# Mutating a nanobody against the sheet face of acylphosphatase

The site on acylphosphatase posed a problem of mixed chemistry. Its β-strands placed acidic and basic side chains among hydrophobic ones, and an adjoining loop set a methionine beside an aspartate. A binder had to cover the nonpolar surface without stranding the neighboring charges away from water or a polar partner. All structures and binding outcomes described here were computed predictions, not experimental measurements.

The target sequence was: MAAARRIGGGIAKELISVDFEVFGRVQGVFFRKYTKKKATELNLVGWVKNTDMNTVVGQVQGEKSNISTMKQWLKHTGSKRSHIDRCEFKNENKITSLTFASFDIVK

The starting nanobody (VHH) was: QVQLQESGGGLVQAGGSLRLSCATSTHLSSLYRVAWFRQAPGKEREFVAVLLLSSDYTDYANSVKNRFTISRDNAKNTVYLQMNSLKPEDTAVYYCAAELRSSSFGEGLWFRNWGQGTQVTVSS

The two are predicted to dock like this:
């Protein structure tokens, strides 16, 4: 992590917050577990949850380039057994500070 | 804040069709999504269909695929559920629910607006 930050760290950090909803075969396929894993690998914080509409929703916050990587993962990759039909993003904004300590699965 | 009103329910014989309406108090362009749910006596409320307003993406519960179609009419601020090939198992109170584009998922998921529901009864 320190080496990665130094490669990109010559530029002032821009923090982004974005909400997401993933549609498709995304519940009962470990999607939330892999979302937490991926977000944690990218030093992102926030939360992820199953809905009563067979979707997965959440919020992710962190450095702009890592948010971009996370968005691509949510749109195109997901967990191995998932099938992503669509991922929607909303409330994408610059933020001045993180509002979560970690990335967590919520009930 | 969105006010929702379902209509179009009633009694229909198996194999028949009904179209439910969900009239919204706001222009559909301000909505992120509209969904239909249903609840039969003694069962938990279950998802039926969803429409994303920005893209017209739709998804359906497996039990209603190829029989039900969700659609919209922007001029009337109304979302529809066309129900064909109805079965007694489709008997339930049907509810629509909507989410604003502006709401956060944390807030919006706990605070979705729902209509009062419309009864659909399918006789054999």
């Amino acid at each position: 992590m320190a080496a990665a930050r130094r490669i990109g760290g010559g530029i002032a950090k821009e923090l982004i917050s974005v909400d997401f909803e993933v549609f498709g075969r995304v519940q009962g396929v470990f999607f939330r577990k892999y979302t937490k894993k991926k977000a944690t690998e990218l030093n992102l914080v926030g939360w992820v949850k199953n809905t009563d509409m067979n979707t997965v929703v959440g919020q992710v916050q962190g450095e702009k380039s890592n948010i971009s990587t996370m968005k691509q993962w949510l749109k195109h990759t997901g967990s191995k057994r998932s099938h992503i039909d669509r991922c929607e993003f909303k409330n994408e904004n610059k933020i001045t500070s993180l509002t979560f300590a970690s990335f967590d699965i919520v009930k | 804040q969105v006010q929702l009103q379902e209509s179009g329910g009633g009694l229909v014989q198996a194999g028949g069709s009904l179209r439910l309406s969900c009239a919204t108090s706001t222009h559909l362009s301000s909505l992120y999504r509209v969904a239909w749910f249903r609840q039969a006596p003694g069962k938990e409320r279950e998802f039926v269909a969803v429409l994303l307003l920005s893209s017209d993406y739709t998804d359906y519960a497996n039990s209603v695929k190829n029989r039900f179609t969700i659609s919209r009419d922007n001029a009337k601020n109304t979302v529809y559920l066309q129900m064909n090939s109805l079965k007694p198992e489709d008997t339930a109170v049907y509810y629509c629910a909507a989410e604003l584009r502006s709401s956060s998922f944390g807030e919006g998921l706990w605070f979705r607006n729902w209509g009062q529901g419309t009864q659909v009864t399918v006789s054999s």

Residues were numbered sequentially along each chain, not by an antibody scheme. At each step a script mutated the nanobody, and the variant was compared with the baseline, the best design up to that point.

## The loops around Glu21 and Phe23 of the target

Step 1 combined Tyr32Trp in CDR1, Tyr57Gly in CDR2 and Leu109Ala in CDR3. Tyr32 had hydrogen-bonded to the target's Glu21 and lain against Glu88 and Lys90, Tyr57 had covered Phe23, Asp85 and Arg86, and Leu109 had no stable partner. The calculation strongly disfavored the variant and found no reliable binding arrangement. Losing both tyrosines was a plausible cause, although their effects could not be separated.

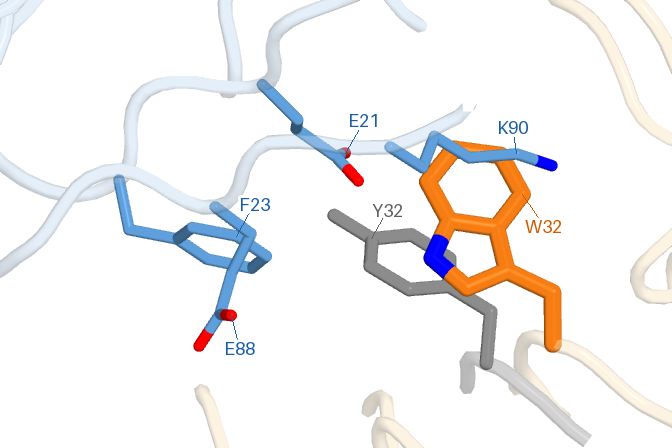
Tyr32Trp near the target's Glu21, Phe23, Glu88 and Lys90, with the old side chain in gray, the new one in orange and target residues in blue. Only one of the repeated predictions is pictured each time, with dashes for its possible hydrogen bonds; the discussion ignores those that don't recur across predictions.

In step 2, Leu52Tyr replaced a CDR2 leucine that rested on the target's Phe23 and Glu88. Binding was predicted to weaken sharply. The tyrosine still touched Phe23 and hydrogen-bonded to Glu21, but the binder's Phe37 left the target's Asp52 and Met53, and its Tyr57 left Asp85. The position apparently demanded a close fit, and a new hydrogen bond did not repay the disturbance.

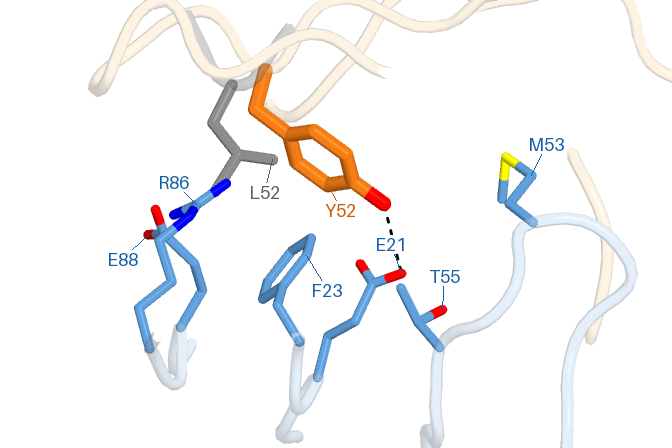
Leu52Tyr among the target's Glu21, Phe23, Met53 and Glu88.

Ser55Gly, Tyr57His and Ser103Tyr made up step 3. Ser55 had grazed the target's Arg86 and Glu88, Tyr57 had lain over Phe23, Asp85 and Arg86, and Ser103 in CDR3 had formed backbone hydrogen bonds with Lys90 and Asn91. The variant was predicted to bind much worse and could not be placed with confidence. A smaller, more polar histidine may have covered Phe23 poorly, but any of the mutations could have contributed.

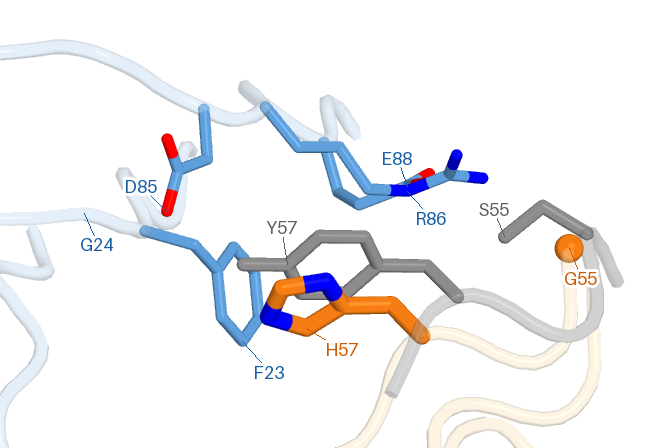
Tyr57His and Ser55Gly beside the target's Phe23, Asp85, Arg86 and Glu88.

## CDR3 along the target's strands

Step 4 introduced Arg101Met, Phe105Met and Leu109Gly. Arg101 had only brushed the target's Lys90 and Asn91, and Leu109 had no regular contact. Phe105 had spread across Asp19, Phe20, Glu21, Trp47, Val57 and Lys90, with a backbone hydrogen bond to Asp19. The set was disfavored by the calculation. Met101 gained a backbone hydrogen bond to Lys90, while Met105 kept most of the old contacts but missed Glu21 and Trp47. A flexible chain may have filled this patch less well than a flat ring.

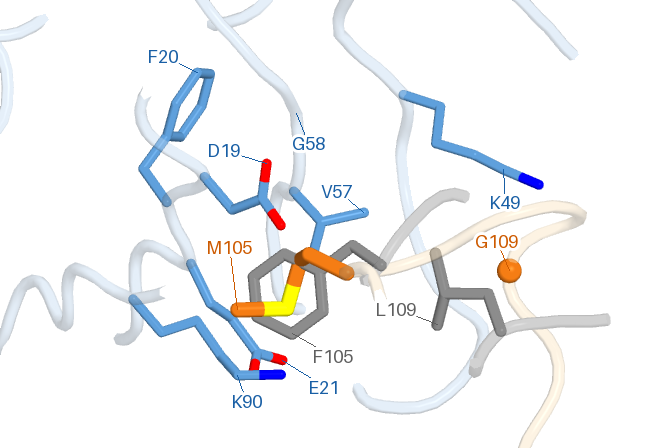
Phe105Met and Leu109Gly with the target's Asp19, Phe20, Glu21, Lys49, Val57 and Lys90.

Step 5 brought Ser102Gly, Ser103Tyr and Arg112Lys. Ser102 had lightly touched the target's Asn91, Ser103 had bonded through the backbone to Lys90 and Asn91, and Arg112 had no lasting partner. Together they were predicted to weaken binding greatly. Tyr103 kept only the bond to Lys90, the binder's Phe105 lost its bond to Asp19, and its Tyr32 slipped off Glu88. Placing a bulky ring next to a flexible glycine may have changed how the loop sat.

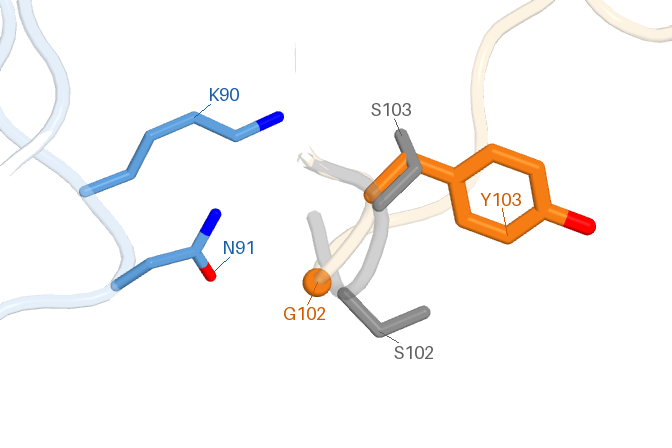
Ser103Tyr and Ser102Gly next to the target's Lys90 and Asn91.

## The span from Met53 to Lys90 of the target

Step 6 joined Val50Leu in CDR2 to Arg101Pro and Phe111Leu in CDR3. Val50 had rested on the target's Met53, Arg101 had skimmed Lys90 and Asn91, and Phe111 had made no consistent contact. The calculation favored this variant, and it became the baseline.

Leu50 now reached the target's Phe23, Pro101 made a backbone hydrogen bond with Lys90, Leu111 grazed Asp52, and the framework's Phe47 gained contact with Asn54. In exchange, Ser103 lost its bond to Asn91, and Phe105 lost its bond to Asp19 and its contact with Trp47. Better coverage of Phe23 and a stiffer CDR3 were both reasonable explanations, but neither was tested alone.

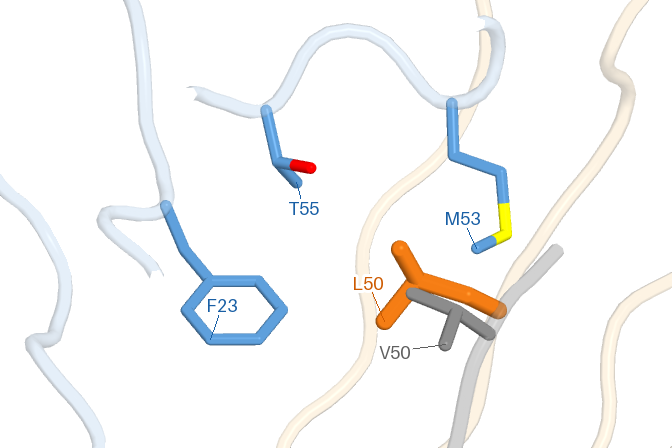
Val50Leu near the target's Phe23, Met53 and Thr55.

In step 7, the mutations were Tyr32Leu, Tyr57Leu and Ser104Ala. Tyr32 had hydrogen-bonded to the target's Glu21, and Tyr57 had by then added a hydrogen bond with Asp85 to its packing. Ser104 had marginal contact with Asp19 and Asn91. Predicted binding was far weaker, and no dependable complex emerged. Leucine offered neither a ring nor a hydroxyl to the acidic residues, which may have mattered at either position.

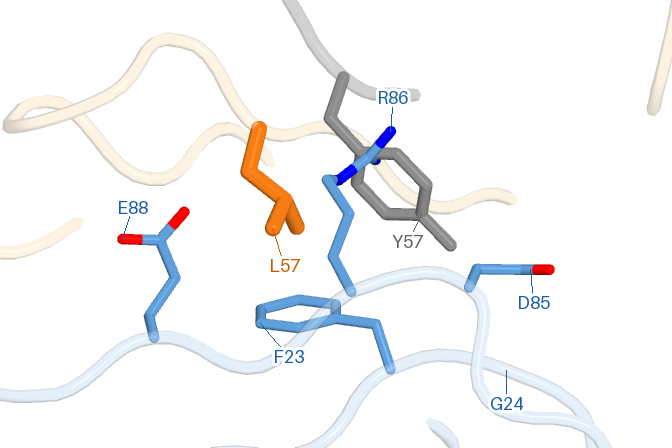
Tyr57Leu facing the target's Phe23, Asp85 and Arg86.

Tyr57Trp, Phe105Gln and Leu111Lys followed in step 8. Tyr57 had engaged the target's Phe23, Asp85 and Arg86, Phe105 had covered Asp19, Phe20, Glu21, Val57 and Lys90, and Leu111 had just reached Asp52. The variant was predicted to bind worse. The nanobody shifted, leaving Trp57 without Asp85 and both Gln105 and Lys111 without stable partners. Its Leu50 gained Met53 and its Ser55 bonded to Arg86, but the backbone bonds to Lys90 disappeared, suggesting that CDR3 had lost its seat.

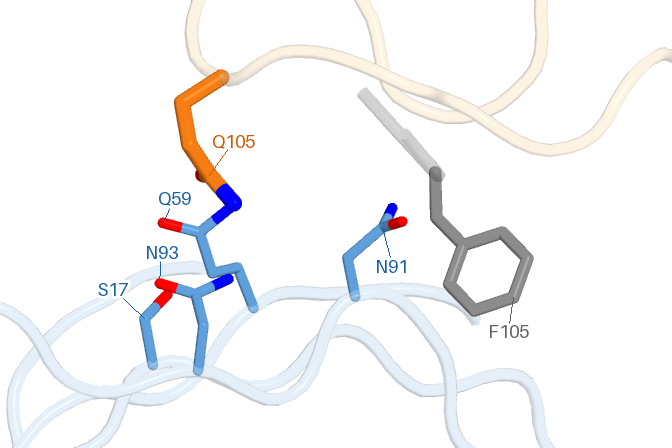
Phe105Gln, with the old binder overlaid on the new pose, near the target's Ser17, Gln59, Asn91 and Asn93.

Step 9 tested Tyr32Asn, Leu52Ile and Phe105Leu. These replaced the hydrogen-bond partner of the target's Glu21, the leucine on Phe23 and Glu88, and the ring over the patch around Val57. The combination was heavily disfavored by the calculation. Asn32 merely brushed Lys90, Ile52 retained only Phe23, and Leu105 missed Glu21 and Val57. The backbone bonds to Lys90 also went, while the binder's Ser103 regained Asn91 and its Leu111 met Met53. Several poorer fits had probably accumulated.

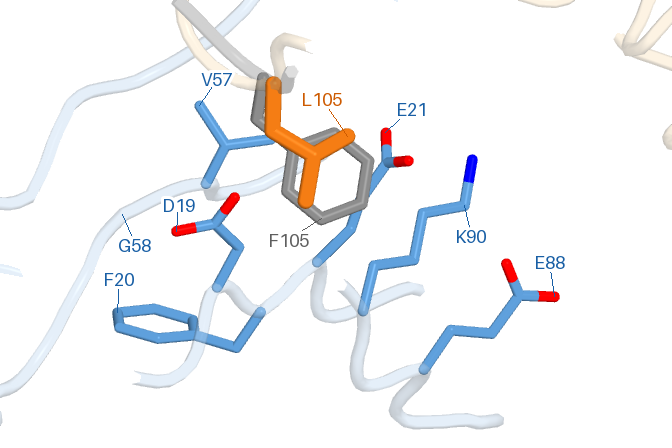
Phe105Leu over the target's Asp19, Phe20, Glu21, Val57 and Lys90.

Step 10 made Tyr57Trp alone, replacing the ring that lay on the target's Phe23 and Arg86 and hydrogen-bonded to Asp85. The mutation was predicted to weaken binding. Tryptophan held Phe23 and Arg86 but lost Asp85 entirely. Elsewhere, the binder's Phe47 left Asn54 and its Trp110 touched Lys49. An aromatic ring was apparently not enough, and tyrosine's shape and hydroxyl seemed to suit this acidic edge.

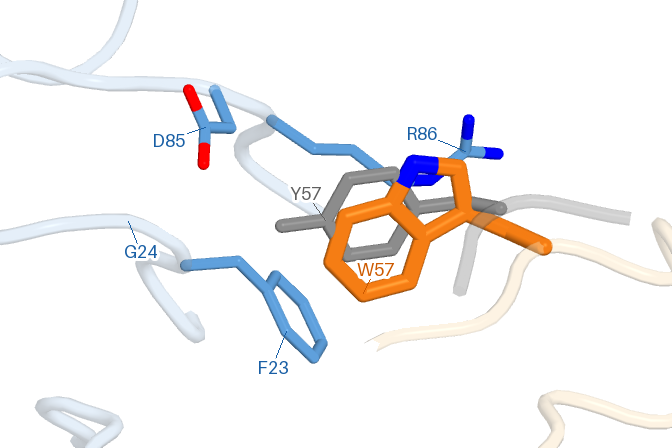
Tyr57Trp against the target's Phe23, Asp85 and Arg86.

In step 11, Trp110Asn replaced a CDR3 tryptophan that leaned on the target's Met53. This variant was predicted to bind better and was carried forward as the baseline. Asn110 had no steady partner on the target, so the contacts did not explain the gain. A small polar residue may simply have been easier for the loop to accommodate.

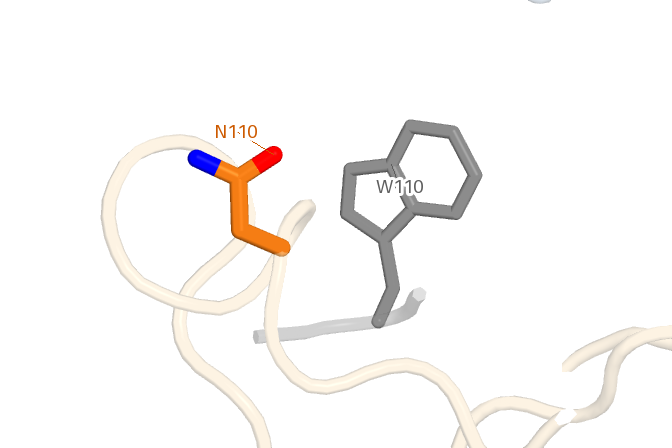
Trp110Asn, with the old binder overlaid on the new pose and no target residue close enough to draw.

## CDR2 beside Phe23 and Arg86 of the target

Step 12 comprised Ser54Leu, Ser55Arg and Tyr57Glu. Ser54 had no persistent contact, Ser55 had grazed the target's Arg86, and Tyr57 had bridged Phe23, Asp85 and Arg86. The calculation disfavored the set by a wide margin and gave no trustworthy pose. Charge repulsion was a possible cause, since the mutations would have put an arginine near Arg86 and a glutamate near Asp85, besides removing the ring.

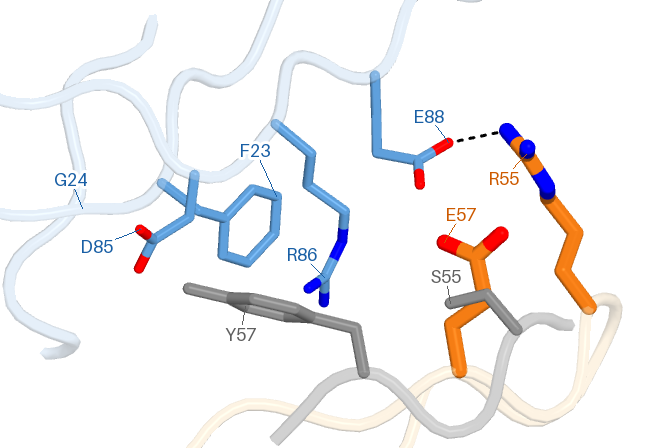
Tyr57Glu and Ser55Arg near the target's Phe23, Asp85, Arg86 and Glu88.

Leu52Pro, in step 13, again changed the side chain lying on the target's Phe23 and Glu88. Binding was predicted to be much weaker, and the complex could not be modelled confidently. Proline has a short reach and no backbone NH, so it may have both uncovered Phe23 and distorted CDR2. As with tyrosine, the result was consistent with a site closely matched to leucine.

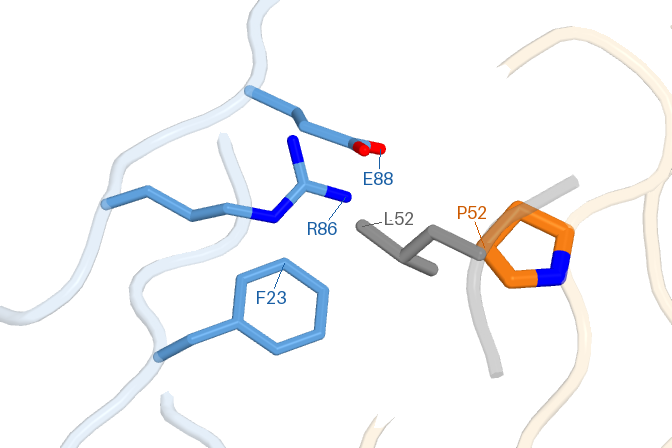
Leu52Pro beside the target's Phe23, Arg86 and Glu88.

## The tips and flanks of CDR3 and CDR2

Step 14 isolated Phe105Leu, at the position spanning the target's Asp19, Phe20, Glu21, Val57 and Lys90. The variant was predicted to bind worse. Leucine kept only Val57. The binder's Tyr32 gained contact with Lys90, and its Asp59 moved away from the like-charged Asp85, but these changes did not compensate. The breadth of the ring, beyond hydrophobicity alone, seemed to matter.

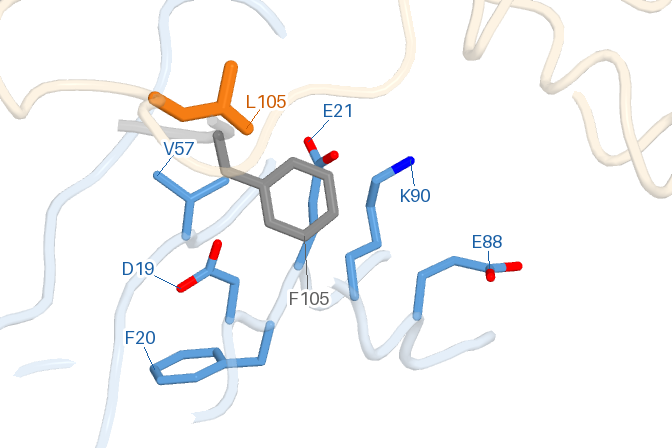
Phe105Leu with the target's Asp19, Phe20, Glu21, Val57, Glu88 and Lys90.

In step 15, Ser104Ile changed a CDR3 residue in faint contact with the target's Asp19 and Lys90. Predicted binding was essentially unchanged, and the baseline was retained. Isoleucine found no stable partner, so its added hydrophobic surface probably went unused.

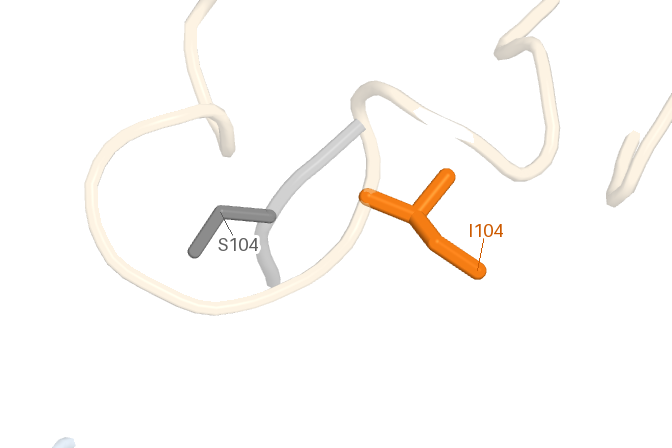
Ser104Ile, with the old binder overlaid on the new pose and no target residue near enough to show.

Step 16 made Leu100Gln at a CDR3 position that only skimmed the target's Lys90. The calculation was indifferent, and the mutation was not kept. Glutamine made no regular contact, which suggested that this side chain contributed little to the interface.

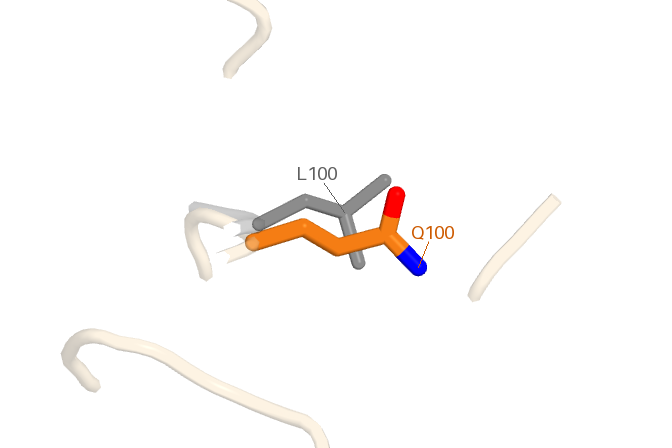
Leu100Gln, with no target residue within drawing range.

Ser54Gly, in step 17, removed a CDR2 side chain that had no consistent partner. The variant was predicted to bind about as well as the baseline, which stayed in place. Glycine likewise made no lasting contact, so the serine hydroxyl appeared dispensable.

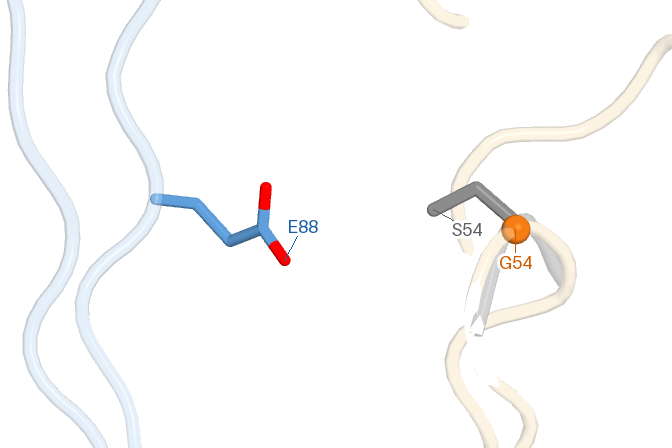
Ser54Gly near the target's Glu88.

Step 18 combined Tyr57Trp, Pro101Arg and Phe105Gln. Tyr57 had held the target's Phe23, Asp85 and Arg86, Pro101 had bonded to Lys90 through the backbone, and Phe105 had covered the patch around Val57. These mutations were predicted to weaken binding severely, and no credible pose was obtained. Tyr57Trp had already been disfavored alone, and changing CDR3 as well may have loosened both ends of the interface.

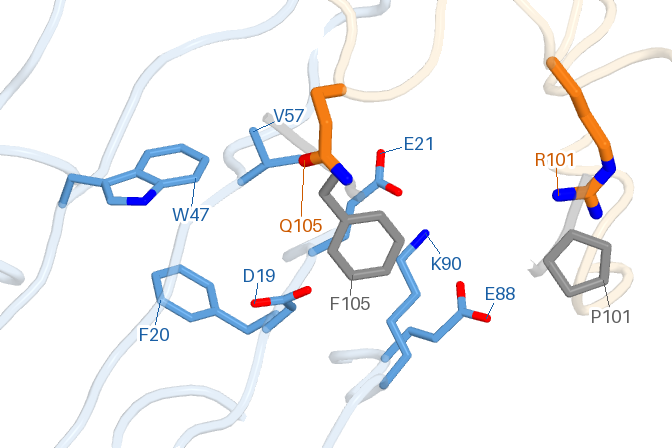
Phe105Gln and Pro101Arg with the target's Asp19, Phe20, Glu21, Trp47, Val57 and Lys90.

## What the target asked of a binder

The best design was the baseline set in step 11, carrying Val50Leu, Arg101Pro, Trp110Asn and Phe111Leu. It was predicted to bind better than the starting nanobody, and its interface was modelled with confidence.

Its sequence was: QVQLQESGGGLVQAGGSLRLSCATSTHLSSLYRVAWFRQAPGKEREFVALLLLSSDYTDYANSVKNRFTISRDNAKNTVYLQMNSLKPEDTAVYYCAAELPSSSFGEGLNLRNWGQGTQVTVSS

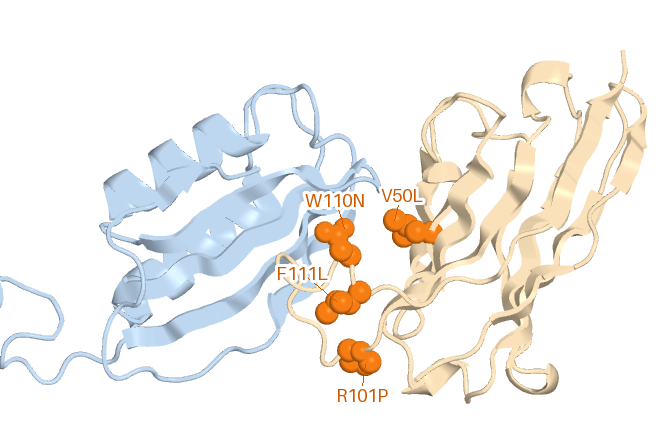
The whole final complex, with the target in pale blue, the binder in pale orange and side chains that differ from the start as orange spheres.

The predictions favored covering the target's Phe23 with the binder's Leu50, Leu52 and Tyr57, and the patch formed by Asp19, Phe20, Glu21, Val57 and Lys90 with the broad ring of Phe105. Single mutations supported leucine at 52, tyrosine at 57, where it also hydrogen-bonded to the target's Asp85, and phenylalanine at 105. Tyr32, which hydrogen-bonded to the target's Glu21, also looked worth keeping, although it was only ever changed alongside other residues.

In CDR3, the calculation favored a design whose Pro101 and Ser103 made backbone hydrogen bonds with the target's Lys90, and it preferred a small polar asparagine to tryptophan at 110. In that model, the binder's Arg33 and Arg112 formed salt bridges with the target's Glu21 and Asp52, its Phe37 and Phe47 covered Met53, its Gly106 bonded to Lys49 through the backbone, and its Leu109 rested on Thr51. None of these contacts was tested in isolation, nor was the remaining like-charge approach of the binder's Asp59 to the target's Asp85.

The predictions argued against tyrosine or proline at binder position 52, against smaller or polar residues at 105, and against every replacement tried for the two tyrosines. The single mutations at 54, 100 and 104 made little difference. Overall, the calculation favored closely fitted leucines and aromatic rings on the target's nonpolar patches, with hydroxyl groups and backbone bonds serving the charged residues beside them.